Student: What surface does the binder cover on our target, a nuclear transport factor 2 family protein from a Trueperaceae bacterium?

Target sequence: MNDGDTNDIDSARRDRRTRAVRRYFDACNAASRSIFAEVLRADCVHYFPPNAGGPYRSRDAIADLWIGFVRAVGSSWTIDRLVCDGVQAVVEWTHFKPDAGEHIRGSEWYEFDDDDMIVGIWAHYASARDVERPANQLEGFPYEEQGYPSAPPPLDDAALASRREATGRA

Starting minibinder: SNEIKADLTALIALLREAADEEEYKELKEITEEAQEEIEKLDEKKEEGMDEKEYEKKLEELADKYKKKLEEVAEKHKKKKQ

Modelled complex:
Amino acid sequence: MNDGDTNDIDSARRDRRTRAVRRYFDACNAASRSIFAEVLRADCVHYFPPNAGGPYRSRDAIADLWIGFVRAVGSSWTIDRLVCDGVQAVVEWTHFKPDAGEHIRGSEWYEFDDDDMIVGIWAHYASARDVERPANQLEGFPYEEQGYPSAPPPLDDAALASRREATGRA
Amino acid sequence: SNEIKADLTALIALLREAADEEEYKELKEITEEAQEEIEKLDEKKEEGMDEKEYEKKLEELADKYKKKLEEVAEKHKKKKQ
């Protein structure tokens, strides 16, 4: 017997939506359109702050963006924190661009439909792009002490194989 | 065609990330024009355009707009030197 009336239903939805967000990052790191199709509704919109592009108004456009970044600069991403209340999710992420010798940090919100597909993503960079110092991270925050990566962690073998197949890169 | 669109999308995003406000406005105009042209081409594909003809025209559009984007970026590098 479940521990509280509707709590198990709410927990299950929260767990499914949490998994959808984690799977979305799997799609990015694997450069895999089929994984994007598992979690993004076809008309999903991704909004960005000024100077970062967008909005990207379809699953295919979002996939084009991230696969293009993998192809161009070897991008990979981490989820550094994730909160989901069953209605919305929020991630703190790092986007590593190894070939450009940089990474940026930010957060983003996720909106879902009744089938737990992602229909909206809007990103907030940790700082404005017009700062001269290392941009897109919080001033004075102790990232490494707080467990955030400062270099891209190795991808697993499945993600690497998928990337090579999709982009010609490891 | 997926690779062509991915490469153009990432080029636009990377150039816009590096751009100052003036360069950003120029890149935005080129981006909007490119989106419109690609949308028109995609509509023709849905109406039955031959797949090889579509791929050729998509490559031509991508090359055209890549060149325009790179010209803007180069212009603004020279101004900053």

Tutor: Its first helix lies along a target helix bearing Asp64, Phe69 and Arg71, and reaches the Asn51 loop and strand residues Lys97 and Glu102. None of these binders has been made or assayed; structures and outcomes alike are predictions.

Student: The binder's Glu17 forms a salt bridge with target Lys97, rests against Arg129 and sits near the like-charged Glu102. Would the E17A mutant be predicted to bind more weakly or more strongly?

Tutor: Far more weakly, most likely, with no reliable placement on the target. Losing the Lys97 bridge probably outweighs any relief from Glu102.

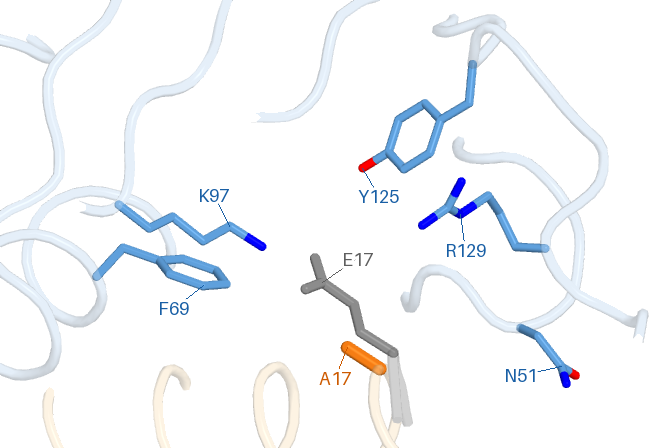
E17A, with the old side chain gray, the new one orange, and target residues including Lys97 and Arg129 blue. Each close-up shows one of several predicted models, with close polar atoms joined by dashes; some don't hold up in repeat predictions, and the text doesn't count them.

Student: Binder Asn2 touches target Arg33, and Lys5 grazes Asp64. Is N2F+K5Y predicted to bind more strongly?

Tutor: No, it appears much weaker, and its position is uncertain. Two aromatic rings may suit this charged patch poorly, though neither can be blamed alone.

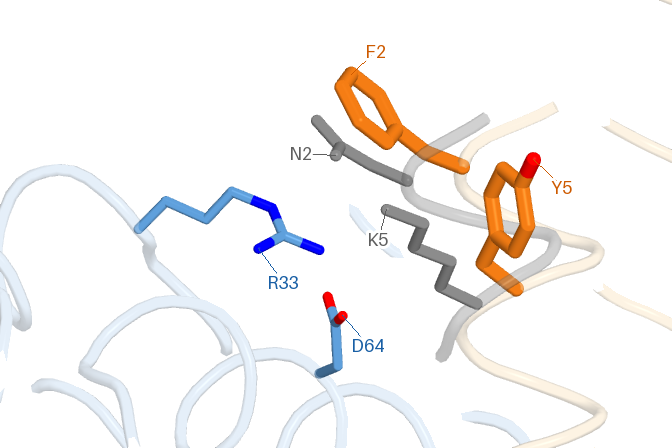
N2F+K5Y beside target Arg33 and Asp64.

Student: Binder Asp7 pairs with target Arg71, and Glu17 with Lys97. Suppose D7E+E17D were present. Would we expect a poorer binder?

Tutor: Yes, a far poorer one in the prediction, without a dependable pose. Both charges survive, so side-chain length probably matters at one or both sites.

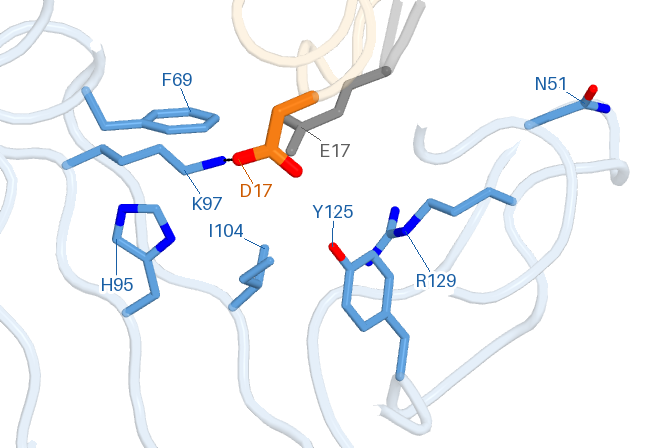
E17D, with target Asn51, Lys97 and Arg129 among its neighbors.

Student: Glu3, in the binder's opening loop, lies against target Arg71. Does E3S improve recognition?

Tutor: No, predicted recognition worsens, and no clear binding arrangement emerges. Serine, small and uncharged, presumably offers the arginine too little.

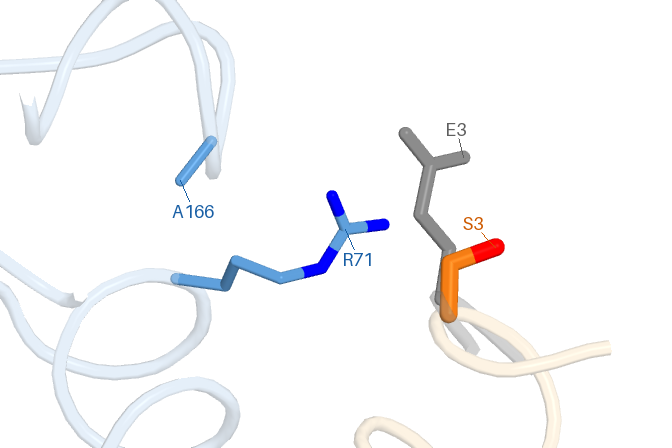
E3S near target Arg71 and Ala166.

Student: Binder Lys5 only brushes target Asp64, and Glu32, in the second helix, makes no lasting contact. Would K5L+E32K be expected to bind more weakly or more strongly than the incumbent, our best design so far?

Tutor: Much more weakly, most likely; it finds no convincing fit. Both mutants replacing Lys5 fare badly, so its charge might help near Asp64, but each carries another mutation.

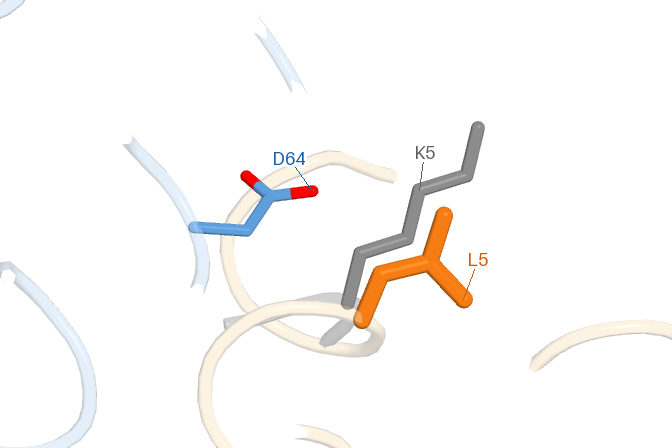
K5L next to target Asp64.

Student: Binder Ala6 sits against target Asp64 and Ile67, and Ala10 against Gly68. Is A6Q+A10W predicted to bind more strongly?

Tutor: No, it appears far weaker and cannot be placed with confidence. Alanine facing glycine lets helices approach closely, and larger side chains could wedge them apart.

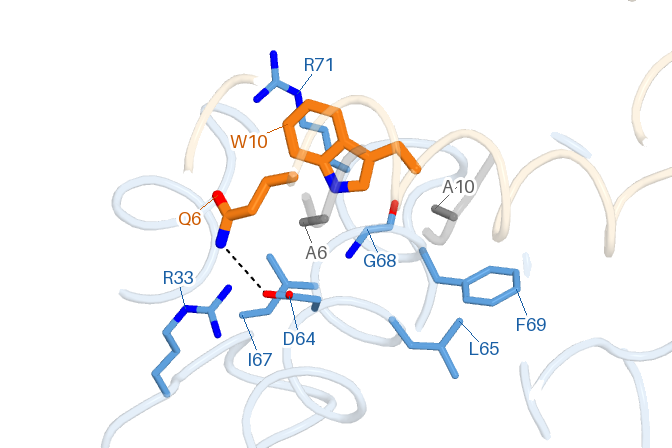
A6Q+A10W opposite target Asp64, Ile67 and Gly68.

Student: Binder Ala13 rests on target Phe69. With A13P present, would predicted binding be poorer?

Tutor: Yes, it is expected to be much poorer, with no settled pose. Proline lacks the backbone hydrogen a helix needs and probably distorts this one mid-interface.

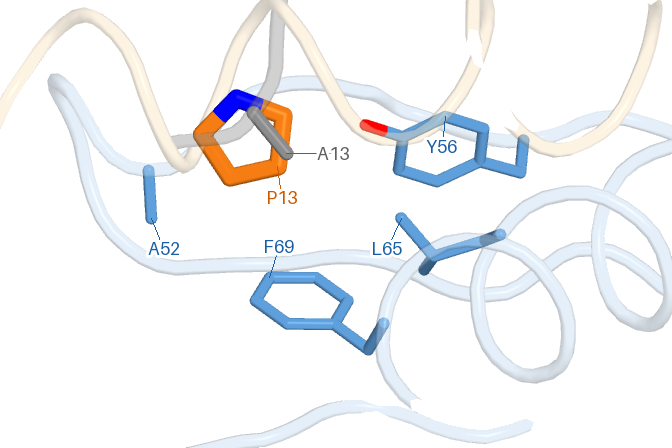
A13P with target Ala52, Tyr56, Leu65 and Phe69.

Student: Binder Glu3 leans on target Arg71, while Ala18 has no steady partner. Does E3D+A18K improve recognition?

Tutor: Yes, predicted recognition improves greatly, and this becomes the incumbent. Asp3 keeps the Arg71 contact and adds a salt bridge to it, while Lys18 pairs with target Glu102. Either or both could explain the gain.

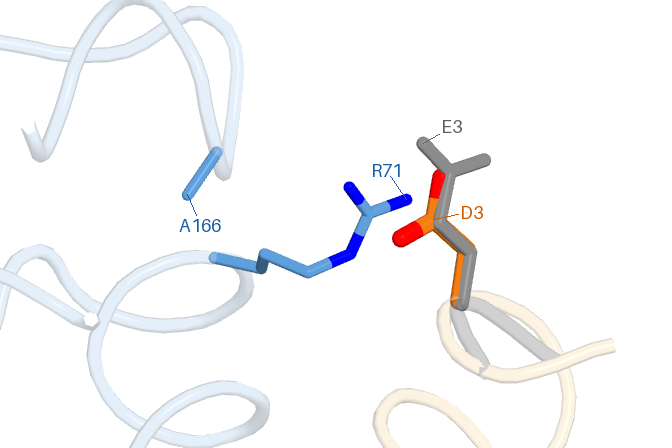
E3D beside target Arg71 and Ala166.

Student: Then take that Lys18, paired with target Glu102. Would K18E be predicted to bind more weakly or more strongly?

Tutor: Probably neither; they come out roughly equal, so lysine stays. Glu18 sits near the like-charged Glu102 but forms a bridge to target Arg129. With both charges nearby, either sign seems able to find a partner.

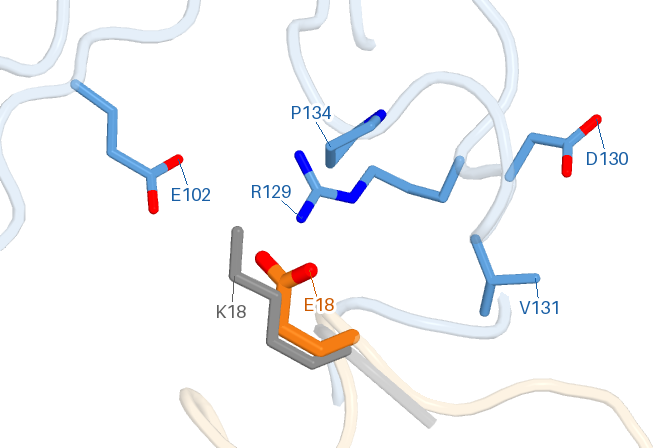
K18E with target Glu102, Arg129 and Val131.

Student: Binder Arg16 lies against Gly53 in a target loop. Is R16M predicted to bind more strongly?

Tutor: Yes, it appears stronger, and Met16 is carried forward. It only skims target Asn51 and Gly53, so the contacts don't explain the gain. Perhaps a neutral chain sits more easily there than an arginine with no acidic partner.

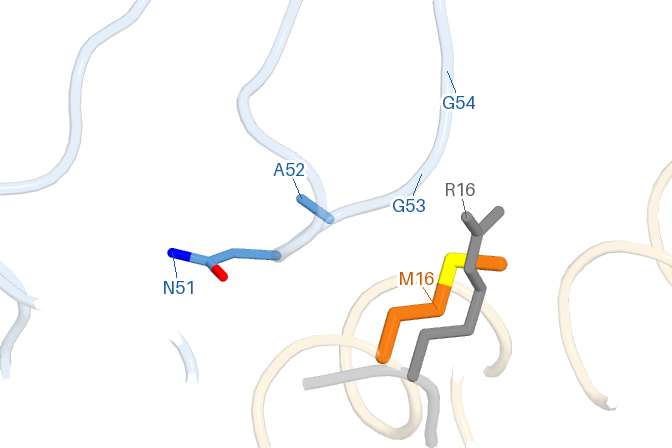
R16M alongside the target loop from Asn51 to Gly54.

Student: Binder Asn2 still touches target Arg33. Suppose N2G were present. Would we expect the binder to be poorer?

Tutor: No, about as good as before in the prediction, and the incumbent stands. Gly2 makes only glancing contact with target Arg33 and Asp64, suggesting the asparagine side chain contributes little.

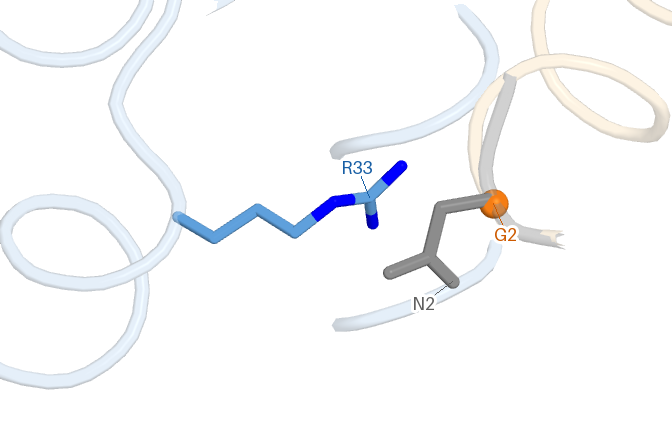
N2G near target Arg33.

Student: Binder Asp3 has its salt bridge to target Arg71, and Glu39, in the second helix, has no stable contact. Does D3Y+E39K improve recognition?

Tutor: Yes, modelled recognition improves, and both mutations join the incumbent. Tyr3 gives up the bridge but lies against target Ile67, Arg71 and Ala166, while Lys39 stays off the interface. Binder Ala10 gains contact with Phe69, Met16 makes a backbone hydrogen bond to Asn51, and Asn2 leaves Arg33. The ring's broader packing is a plausible cause, though it is never tried alone.

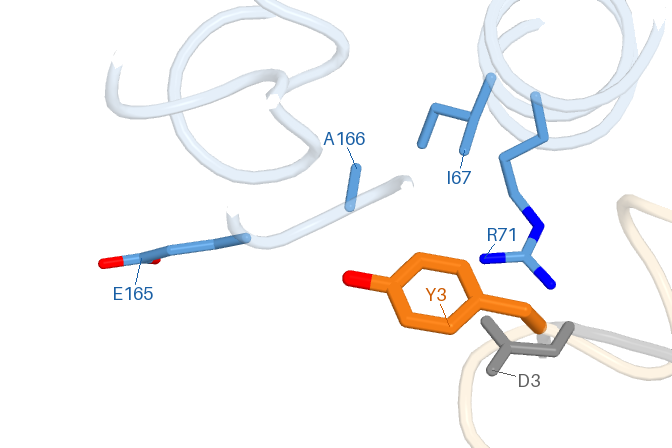
D3Y among target Ile67, Arg71, Glu165 and Ala166.

Student: Binder Thr9 contacts target Asp64 and Leu65, and Ala10 contacts Gly68 and Phe69. Would T9N+A10I be expected to bind more weakly or more strongly?

Tutor: Far more weakly, most likely, with no trustworthy pose. As with tryptophan, position 10 may lack room, although asparagine could also pack less well than threonine against Leu65.

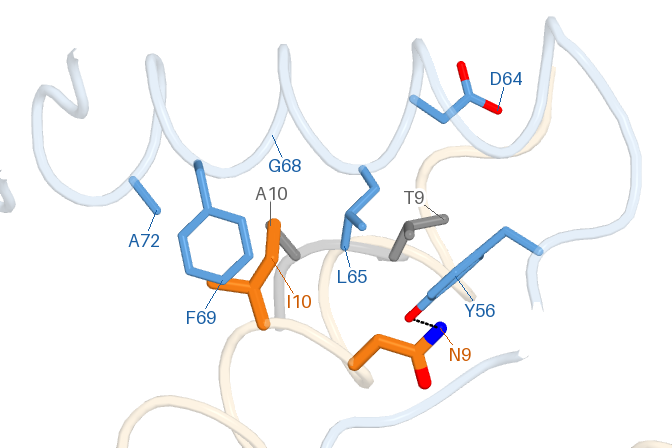
T9N+A10I facing target Asp64, Leu65, Gly68 and Phe69.

Student: Binder Leu14 nestles against target Phe69 and Val73. Glu17 still bridges to Lys97 near Glu102, and now shares a backbone hydrogen bond with Asn51. Is L14K+E17D predicted to bind more strongly?

Tutor: No, it appears weaker. Lys14 keeps both neighbors but brings a charge to a greasy patch. Asp17 keeps the backbone bond and trades Lys97 for Arg129, while binder Lys18 loses a contact it has by now with target Val131. Every mutant replacing Glu17 does worse, which suggests its reach to Lys97 matters.

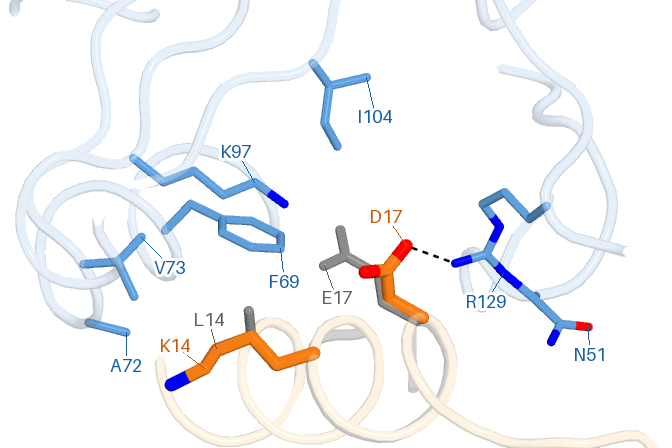
L14K+E17D with target Asn51, Phe69, Val73, Lys97 and Arg129.

Student: Leu14 touches target Phe69 and Val73, and binder Ala19, in a loop, has a backbone hydrogen bond to Asn51. Would L14I+A19Y be expected to make a poorer binder?

Tutor: Yes, a much poorer one is predicted. Ile14 holds Phe69 but loses Val73, and Tyr19 merely grazes Asn51 and Arg129. The backbone bonds from binder residues 16, 17 and 19 to Asn51 all disappear, as does Lys18's contact with Val131. Isoleucine's branching or tyrosine's bulk may shift this end of the helix.

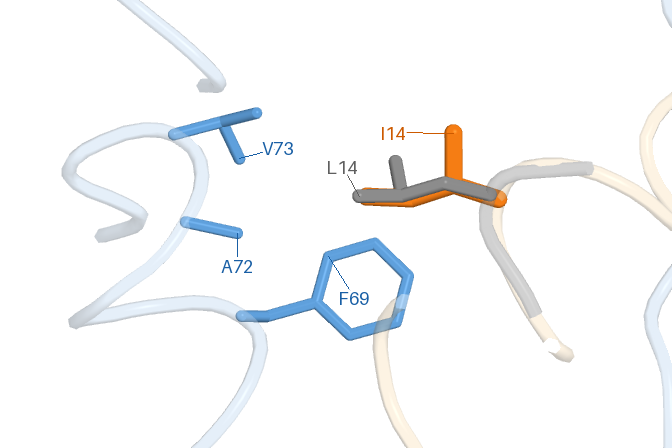
L14I near target Phe69, Ala72 and Val73.

Student: Which design comes out best overall?

Tutor: The one carrying E3Y+R16M+A18K+E39K relative to the start. It is predicted to bind far better than the starting design, with a confidently modelled interface.

Final sequence: SNYIKADLTALIALLMEKADEEEYKELKEITEEAQEEIKKLDEKKEEGMDEKEYEKKLEELADKYKKKLEEVAEKHKKKKQ

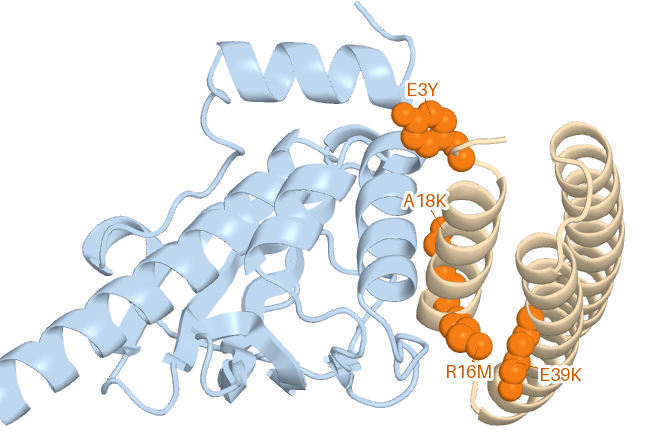
The final complex, with the target pale blue, the binder pale orange and the side chains that differ from the start as orange spheres.

Student: So what does this target want from a binder?

Tutor: The predictions favor a helix with a compact face: Ala6, Thr9, Ala10 and Ala13 against the target's stretch from Asp64 to Phe69, then Leu14 spanning Phe69 and Val73. They favor acids on either side, Asp7 for target Arg71 and Glu17 for Lys97, with the binder's backbone close enough to hydrogen-bond to Asn51.

At binder position 3, they favor a side chain that engages Arg71, with tyrosine in the best design, and at 16 methionine over arginine. Position 18 appears to accept either charge, and position 2 tolerates glycine.

They disfavor proline at 13, serine at 3 and alanine at 17. With less certainty, because those mutations come in pairs, they also argue against enlarging 6, 10 or 19, altering the length of the acids at 7 and 17, and replacing Lys5, Thr9 or Leu14.